Engineer: The target is a glutaredoxin domain-containing protein from Clostridium botulinum: MIKVIGKENCPKCYITKKRLTDNEINFQYIDFEKDLNEKEQNEYISIARKQGQMALPLLFKNNTLVKTEDIL

The starting nanobody, numbered sequentially along its chain, is: QVQLQESGGGSVQAGGSLTLSCAASGYTFDTYRMGWFRQAPGKENEGVAAINLIIGVATYADSVKGRFTISRDNAKDTVYLRMNSLKPEDTAIYYCASYNGKGLRPSPNAYWGQGTQVTVSS

The two are predicted to dock like this:
Amino acid sequence: MIKVIGKENCPKCYITKKRLTDNEINFQYIDFEKDLNEKEQNEYISIARKQGQMALPLLFKNNTLVKTEDIL
Amino acid sequence: QVQLQESGGGSVQAGGSLTLSCAASGYTFDTYRMGWFRQAPGKENEGVAAINLIIGVATYADSVKGRFTISRDNAKDTVYLRMNSLKPEDTAIYYCASYNGKGLRPSPNAYWGQGTQVTVSS
């Protein structure tokens, strides 16, 4: 149900995964650079900009962008 | 268990159109992409079109760009492939897949339908 878009060498991404794991929340991790093509990367950036979010990770619940605090 | 059921295949003359449907049943939260793949006799499986289920972004093989459109019904777990301007080389068994992985390259653990035949006559 929860999808986390992150990347390598991303401290916030690591912290987010740890918080979800520690709270026993199931999630799928999707690597922004390795698992997405350029068109997908651009669309995720566009979605993030509209929500005022300028950095990874991005969290989706039921295909809707959410903040980490909204699911913890 | 996840099951995918294709429909909409058939025979059509060159220049014609068909729309394929793929209905998913069961739970597929562990995949974020659905797509269409095809296999002609004696040929390897070829990716045709795929859609990212989170953000709706589509990817197409070069051979079908401008002719085929993949879409999703947000109210149903159903994906469509609208095929216009069909050519004899589009003749194949078309498979729906639910999968992870980039673009048109499914992971080994993809879920597959049983396939639907599309035949395009000269």

Analyst: Nothing here is measured; the structures and all effects on binding are a model's predictions.

Engineer: The binder's Arg33 forms a salt bridge with target Glu40. What does R33K do?

Analyst: It ranks far worse than the start, and the model cannot place it reliably. Lysine keeps the charge, so arginine's reach and hydrogen-bonding geometry probably matter.

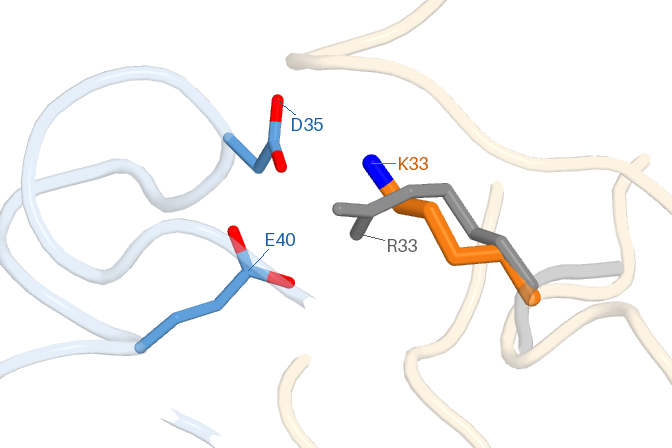
R33K beside target Asp35 and Glu40, with the old side chain gray, the new one orange and target residues blue. The close-ups each come from a single predicted structure, whose polar contacts are dashed; the text goes by what most predictions agree on, which may be fewer bonds.

Engineer: Val57 rests against target Lys39, Glu40 and Glu43. How about V57L?

Analyst: That is a large predicted loss, with no trustworthy binding position. The longer leucine may fit poorly against this helix.

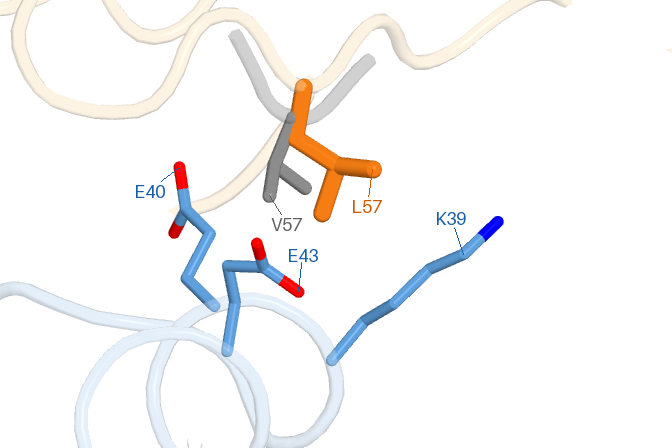
V57L with target Lys39, Glu40 and Glu43.

Engineer: And T31I, where threonine only grazes target Lys3 and Gln28?

Analyst: It scores far below the start, and its placement is uncertain. Threonine's faint contacts don't explain such a drop.

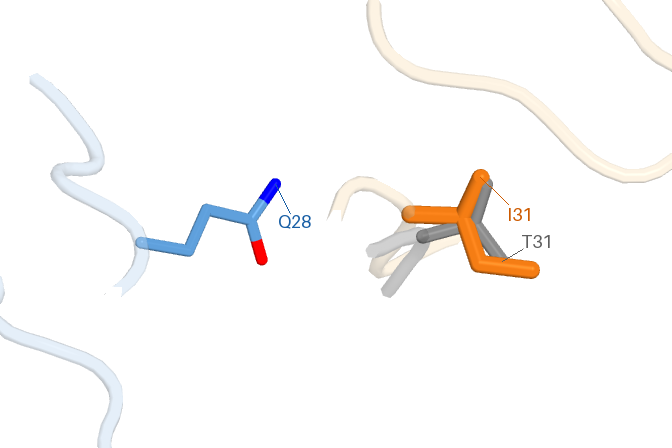
T31I beside target Gln28.

Engineer: Tyr32 lies against target Ile30 and hydrogen-bonds to the backbone of Asp35. What happens with Y32F?

Analyst: It comes out ahead in the prediction and becomes the working design. Phe32 packs against target Ile30, Asp35 and Leu36. This largely nonpolar patch seems to prefer a ring without a hydroxyl, even at the price of a hydrogen bond.

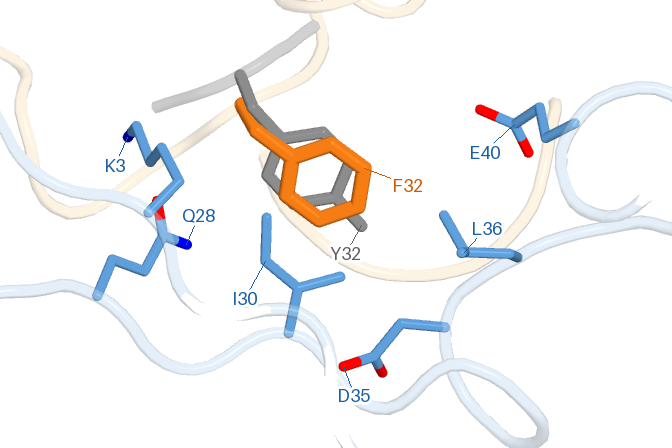
Y32F among target residues including Ile30, Asp35 and Leu36.

Engineer: Asn52 touches target Glu40 and hydrogen-bonds to it. What about N52Y?

Analyst: The mutant ranks far worse than the working design. No dependable complex emerges, perhaps because the site has no room for a ring.

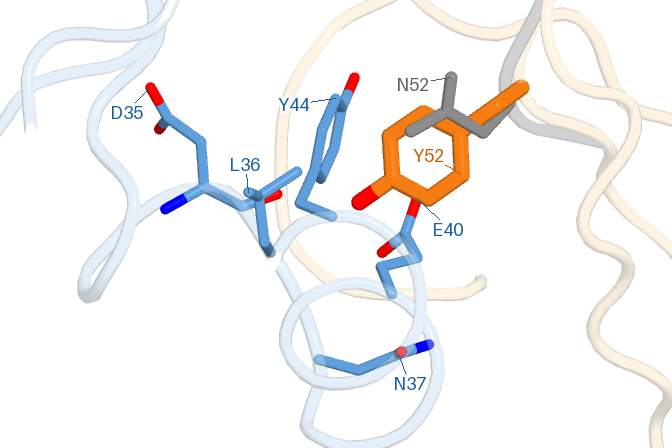
N52Y overlaid on the earlier design's pose, near target Leu36, Glu40 and Tyr44.

Engineer: Phe29 leans on target Met1. How does F29R fare?

Analyst: It is a predicted gain, and the working design takes it on. Arg29 drops the Met1 packing and has a backbone hydrogen bond to target Lys3. The starting design has that bond too, so the contacts leave the gain unexplained.

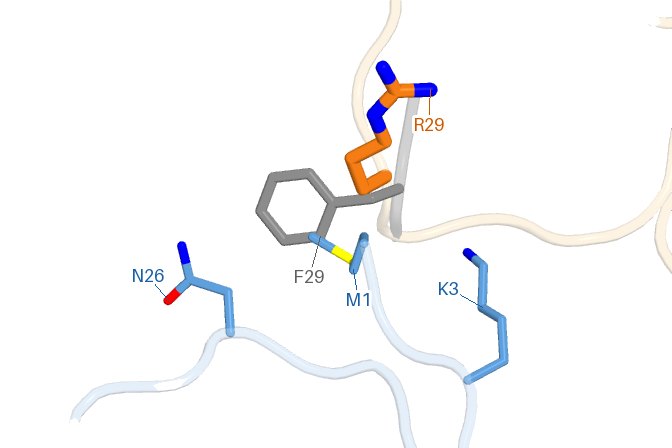
F29R with target Met1, Lys3 and Asn26.

Engineer: Gly103 has no consistent contact with the target. What does G103D do?

Analyst: It scores about level, so glycine stays. Asp103 hydrogen-bonds to target Asn37 but sits near the negative Glu40, and binder Lys102 loses its packing against target Lys34. These effects may cancel.

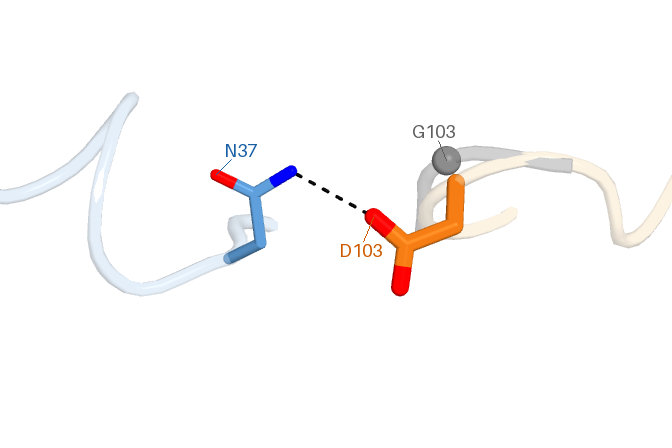
G103D beside target Asn37.

Engineer: Back to Asn52 and its bond to target Glu40: what about N52D?

Analyst: It ranks better and joins the working design. Asp52 packs against target Tyr44 and hydrogen-bonds to it, while binder Lys102 gains contact with target Asn37. A carboxylate is a good acceptor for a tyrosine hydroxyl, which may outweigh repulsion from nearby Glu40.

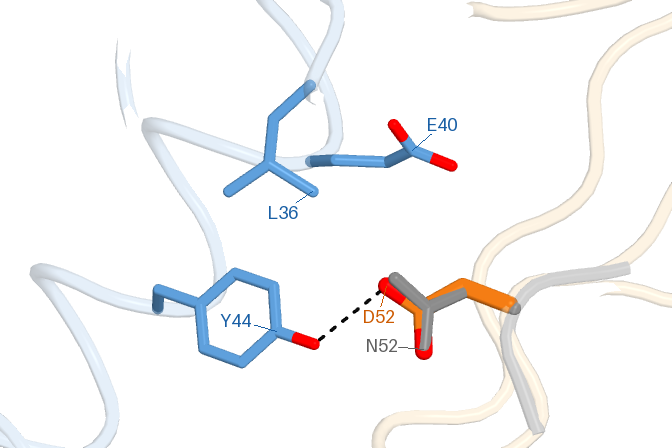
N52D with target Leu36, Glu40 and Tyr44.

Engineer: Phe32 now sits against target Ile30 and Leu36. How does F32W compare?

Analyst: It comes out behind in the prediction. Tryptophan keeps both contacts and adds target Gln28 and Asp35, but binder Lys102 loses its hydrogen bond to the backbone of target Glu33. The larger ring may disturb the neighbouring loop.

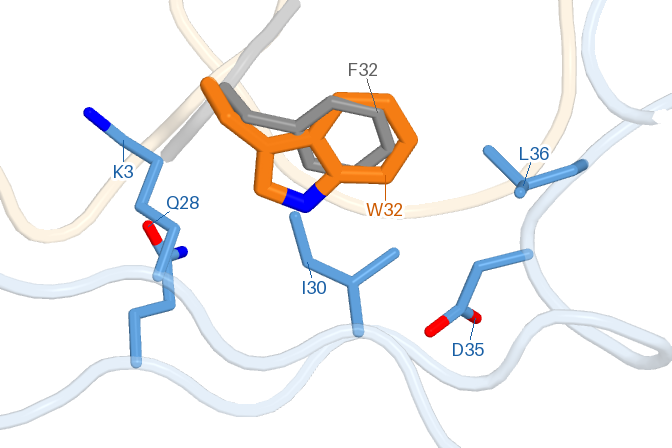
F32W among target residues including Gln28, Ile30, Asp35 and Leu36.

Engineer: What about Y27M, where tyrosine makes no lasting target contact?

Analyst: The ranking is essentially unchanged, and Tyr27 stays. Methionine makes none either, so this position probably contributes little to the interface.

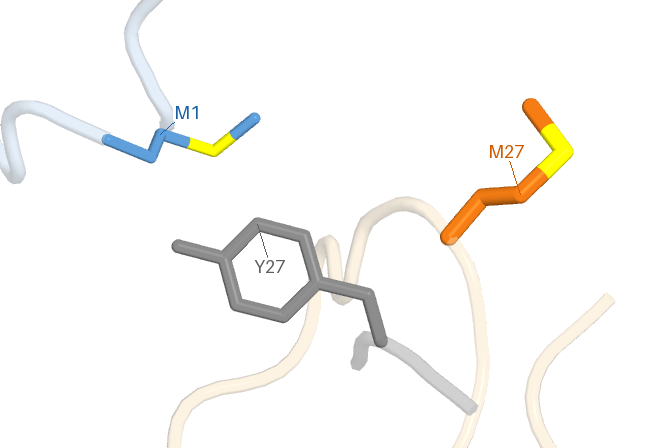
Y27M with target Met1.

Engineer: Lys102 bonds to the backbone of target Glu33 and lies along Lys34, Asp35, Leu36 and Asn37. And K102R?

Analyst: It ranks about the same, so lysine remains. Arginine hydrogen-bonds to the backbones of target Glu33 and Leu36 but gives up the packing, apparently an even trade.

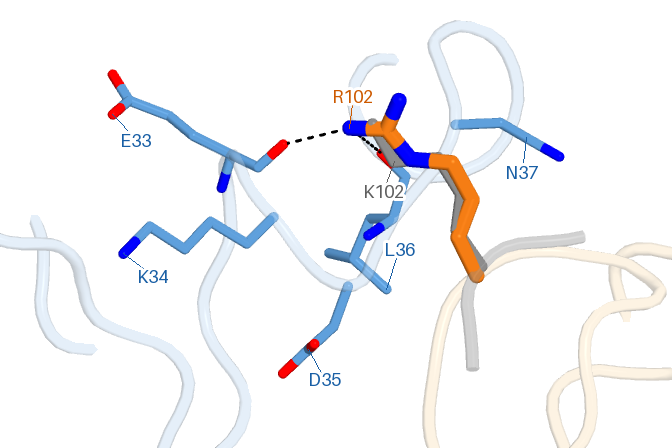
K102R beside the target stretch from Glu33 to Asn37.

Engineer: Ile54 nestles against target Lys3, Tyr44 and Phe60. What does I54S do?

Analyst: The predicted loss is large, and the binder's position becomes uncertain. Small, polar serine presumably cannot replace isoleucine's hydrophobic contact with those aromatic rings.

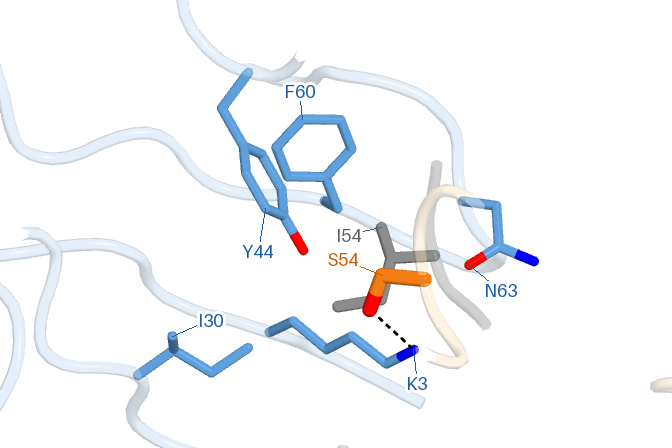
I54S among target residues including Lys3, Tyr44 and Phe60.

Engineer: How about F32L, replacing the ring that touches target Ile30 and Leu36?

Analyst: It scores far below the working design. Leucine touches target Ile30 and Asp35 but misses Leu36. Binder Ile55 also loses contact with target Glu40, and binder Asn100 its hydrogen bond to target Gln28. The flat ring may help seat the wider interface.

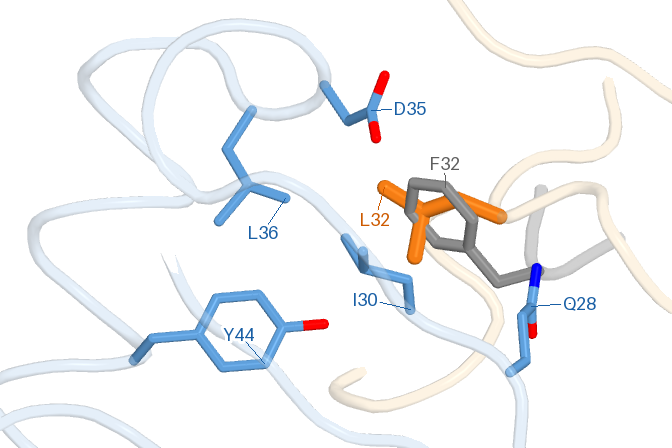
F32L with target Gln28, Ile30, Asp35, Leu36 and Tyr44.

Engineer: And F32Y, putting tyrosine back on that same patch?

Analyst: It ranks far worse. Tyr32 keeps target Ile30 and regains the bond to the Asp35 backbone, but loses Leu36. Binder Lys102 also loses its bond to target Glu33 and its packing against Asn37. Accommodating the hydroxyl seems to compromise the fit along this target loop.

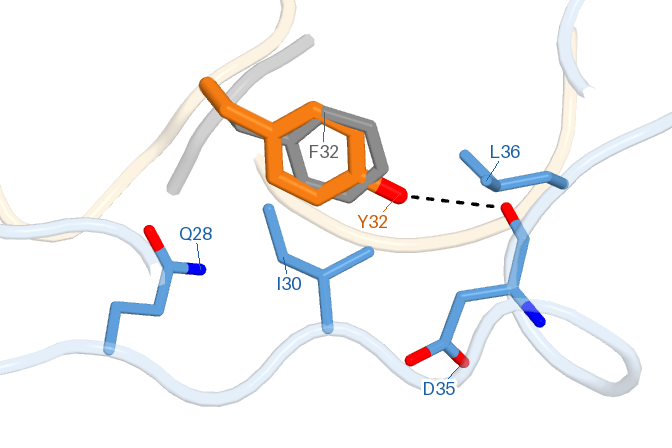
F32Y with target Gln28, Ile30, Asp35 and Leu36.

Engineer: Asp52 bonds to target Tyr44, close to Glu40. What happens with D52S?

Analyst: It comes out far behind in the prediction. Serine only brushes those residues. Removing the like charge apparently cannot make up for losing the bond and packing with Tyr44.

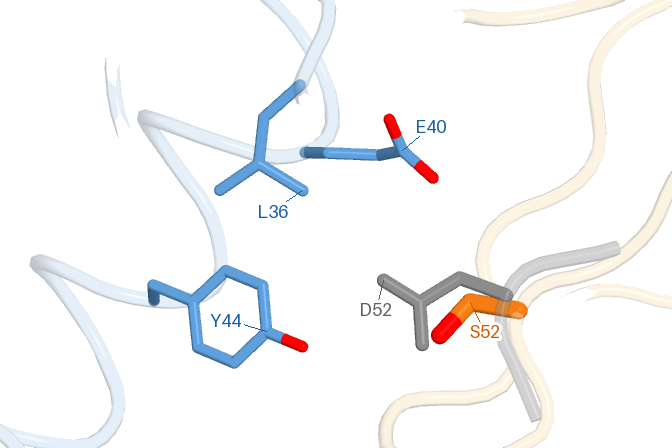
D52S with target Leu36, Glu40 and Tyr44.

Engineer: What about V57I, where valine meets target Lys39, Glu40 and Glu43?

Analyst: That substitution is a predicted loss. Isoleucine touches the same residues, so the contacts alone don't explain it. Taken with leucine's result, it suggests little room for an extra carbon.

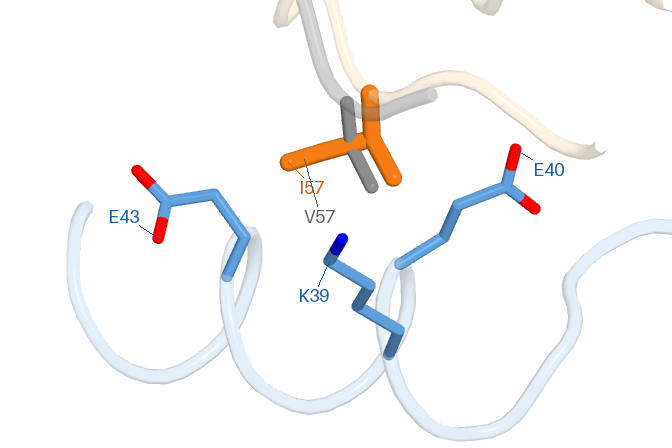
V57I with target Lys39, Glu40 and Glu43.

Engineer: Thr59 hydrogen-bonds to target Asn37. How does T59H do?

Analyst: It scores below the working design. Histidine hardly contacts Asn37, probably because its ring cannot put a bonding atom where threonine holds its hydroxyl.

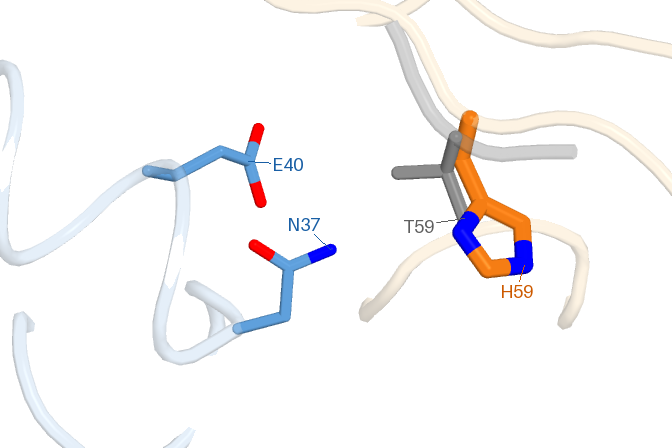
T59H beside target Asn37 and Glu40.

Engineer: Ile55 covers target Glu40, Glu43, Tyr44 and Ile47. What about I55N?

Analyst: The mutant ranks far worse and has no reliable placement. Asparagine is similar in size but polar, so it likely suits the nonpolar parts of this helix face poorly.

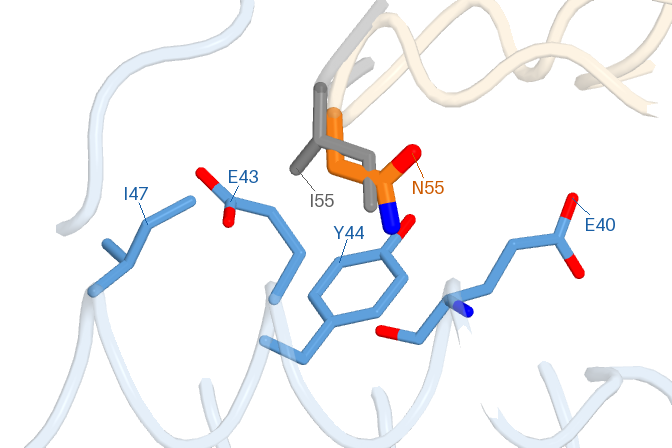
I55N overlaid on the earlier design's pose, with target Glu40, Glu43, Tyr44 and Ile47.

Engineer: And I55L, against those same helix residues?

Analyst: It brings a large predicted loss. Leucine keeps target Glu43, Tyr44 and Ile47 but trades Glu40 for Phe60, while binder Ala58 gains a backbone hydrogen bond to target Lys39. Hydrophobicity alone seems insufficient; isoleucine's branching probably matters too.

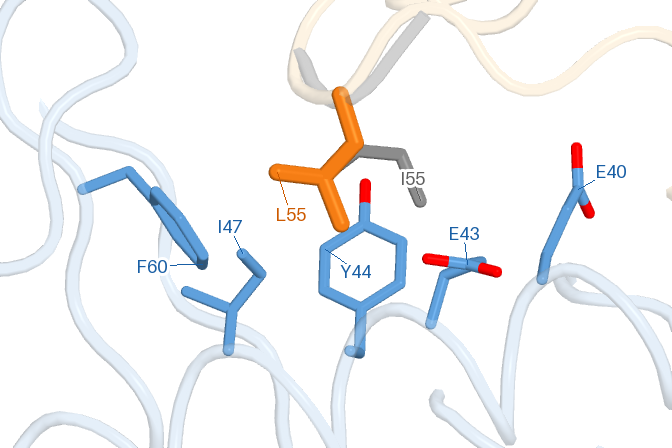
I55L with target Glu40, Glu43, Tyr44, Ile47 and Phe60.

Engineer: Which design ranks best overall?

Analyst: The one carrying Y32F, F29R and N52D. It scores far above the start and has a confidently predicted interface: QVQLQESGGGSVQAGGSLTLSCAASGYTRDTFRMGWFRQAPGKENEGVAAIDLIIGVATYADSVKGRFTISRDNAKDTVYLRMNSLKPEDTAIYYCASYNGKGLRPSPNAYWGQGTQVTVSS

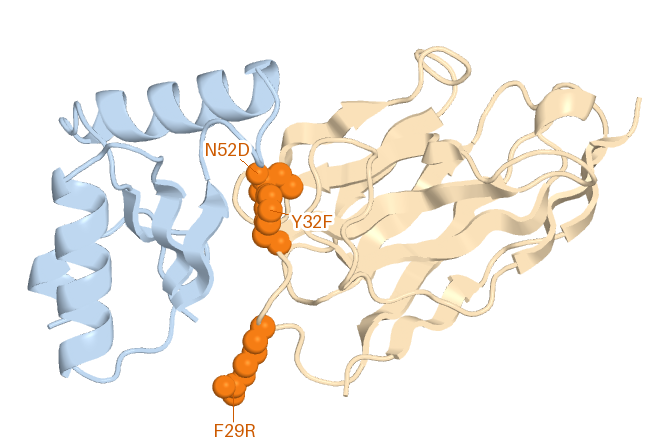
The whole final complex, with the target pale blue, the binder pale orange and side chains that differ from the start as orange spheres.

Engineer: So what does this target want from a binder?

Analyst: The predictions favor closely fitted hydrophobic side chains in the binder's CDR2: Ile54 against target Tyr44 and Phe60, with Ile55 and a compact Val57 along the target helix. In CDR1 they favor phenylalanine at 32, over target Ile30 and Leu36, and arginine at 29, for unclear reasons.

Among polar contacts, they favor binder Arg33 pairing with target Glu40, Asp52 bonding to target Tyr44, and Thr59 bonding to target Asn37. Either lysine or arginine at binder position 102 suits the target's loop backbone.

They argue against polar replacements at binder positions 54 and 55, extra bulk at 57 or 59, tyrosine or serine at 52, and isoleucine at 31. Even conservative substitutions deserve caution: lysine at 33, leucine at 55, and tyrosine, tryptophan or leucine at 32 are all predicted losses.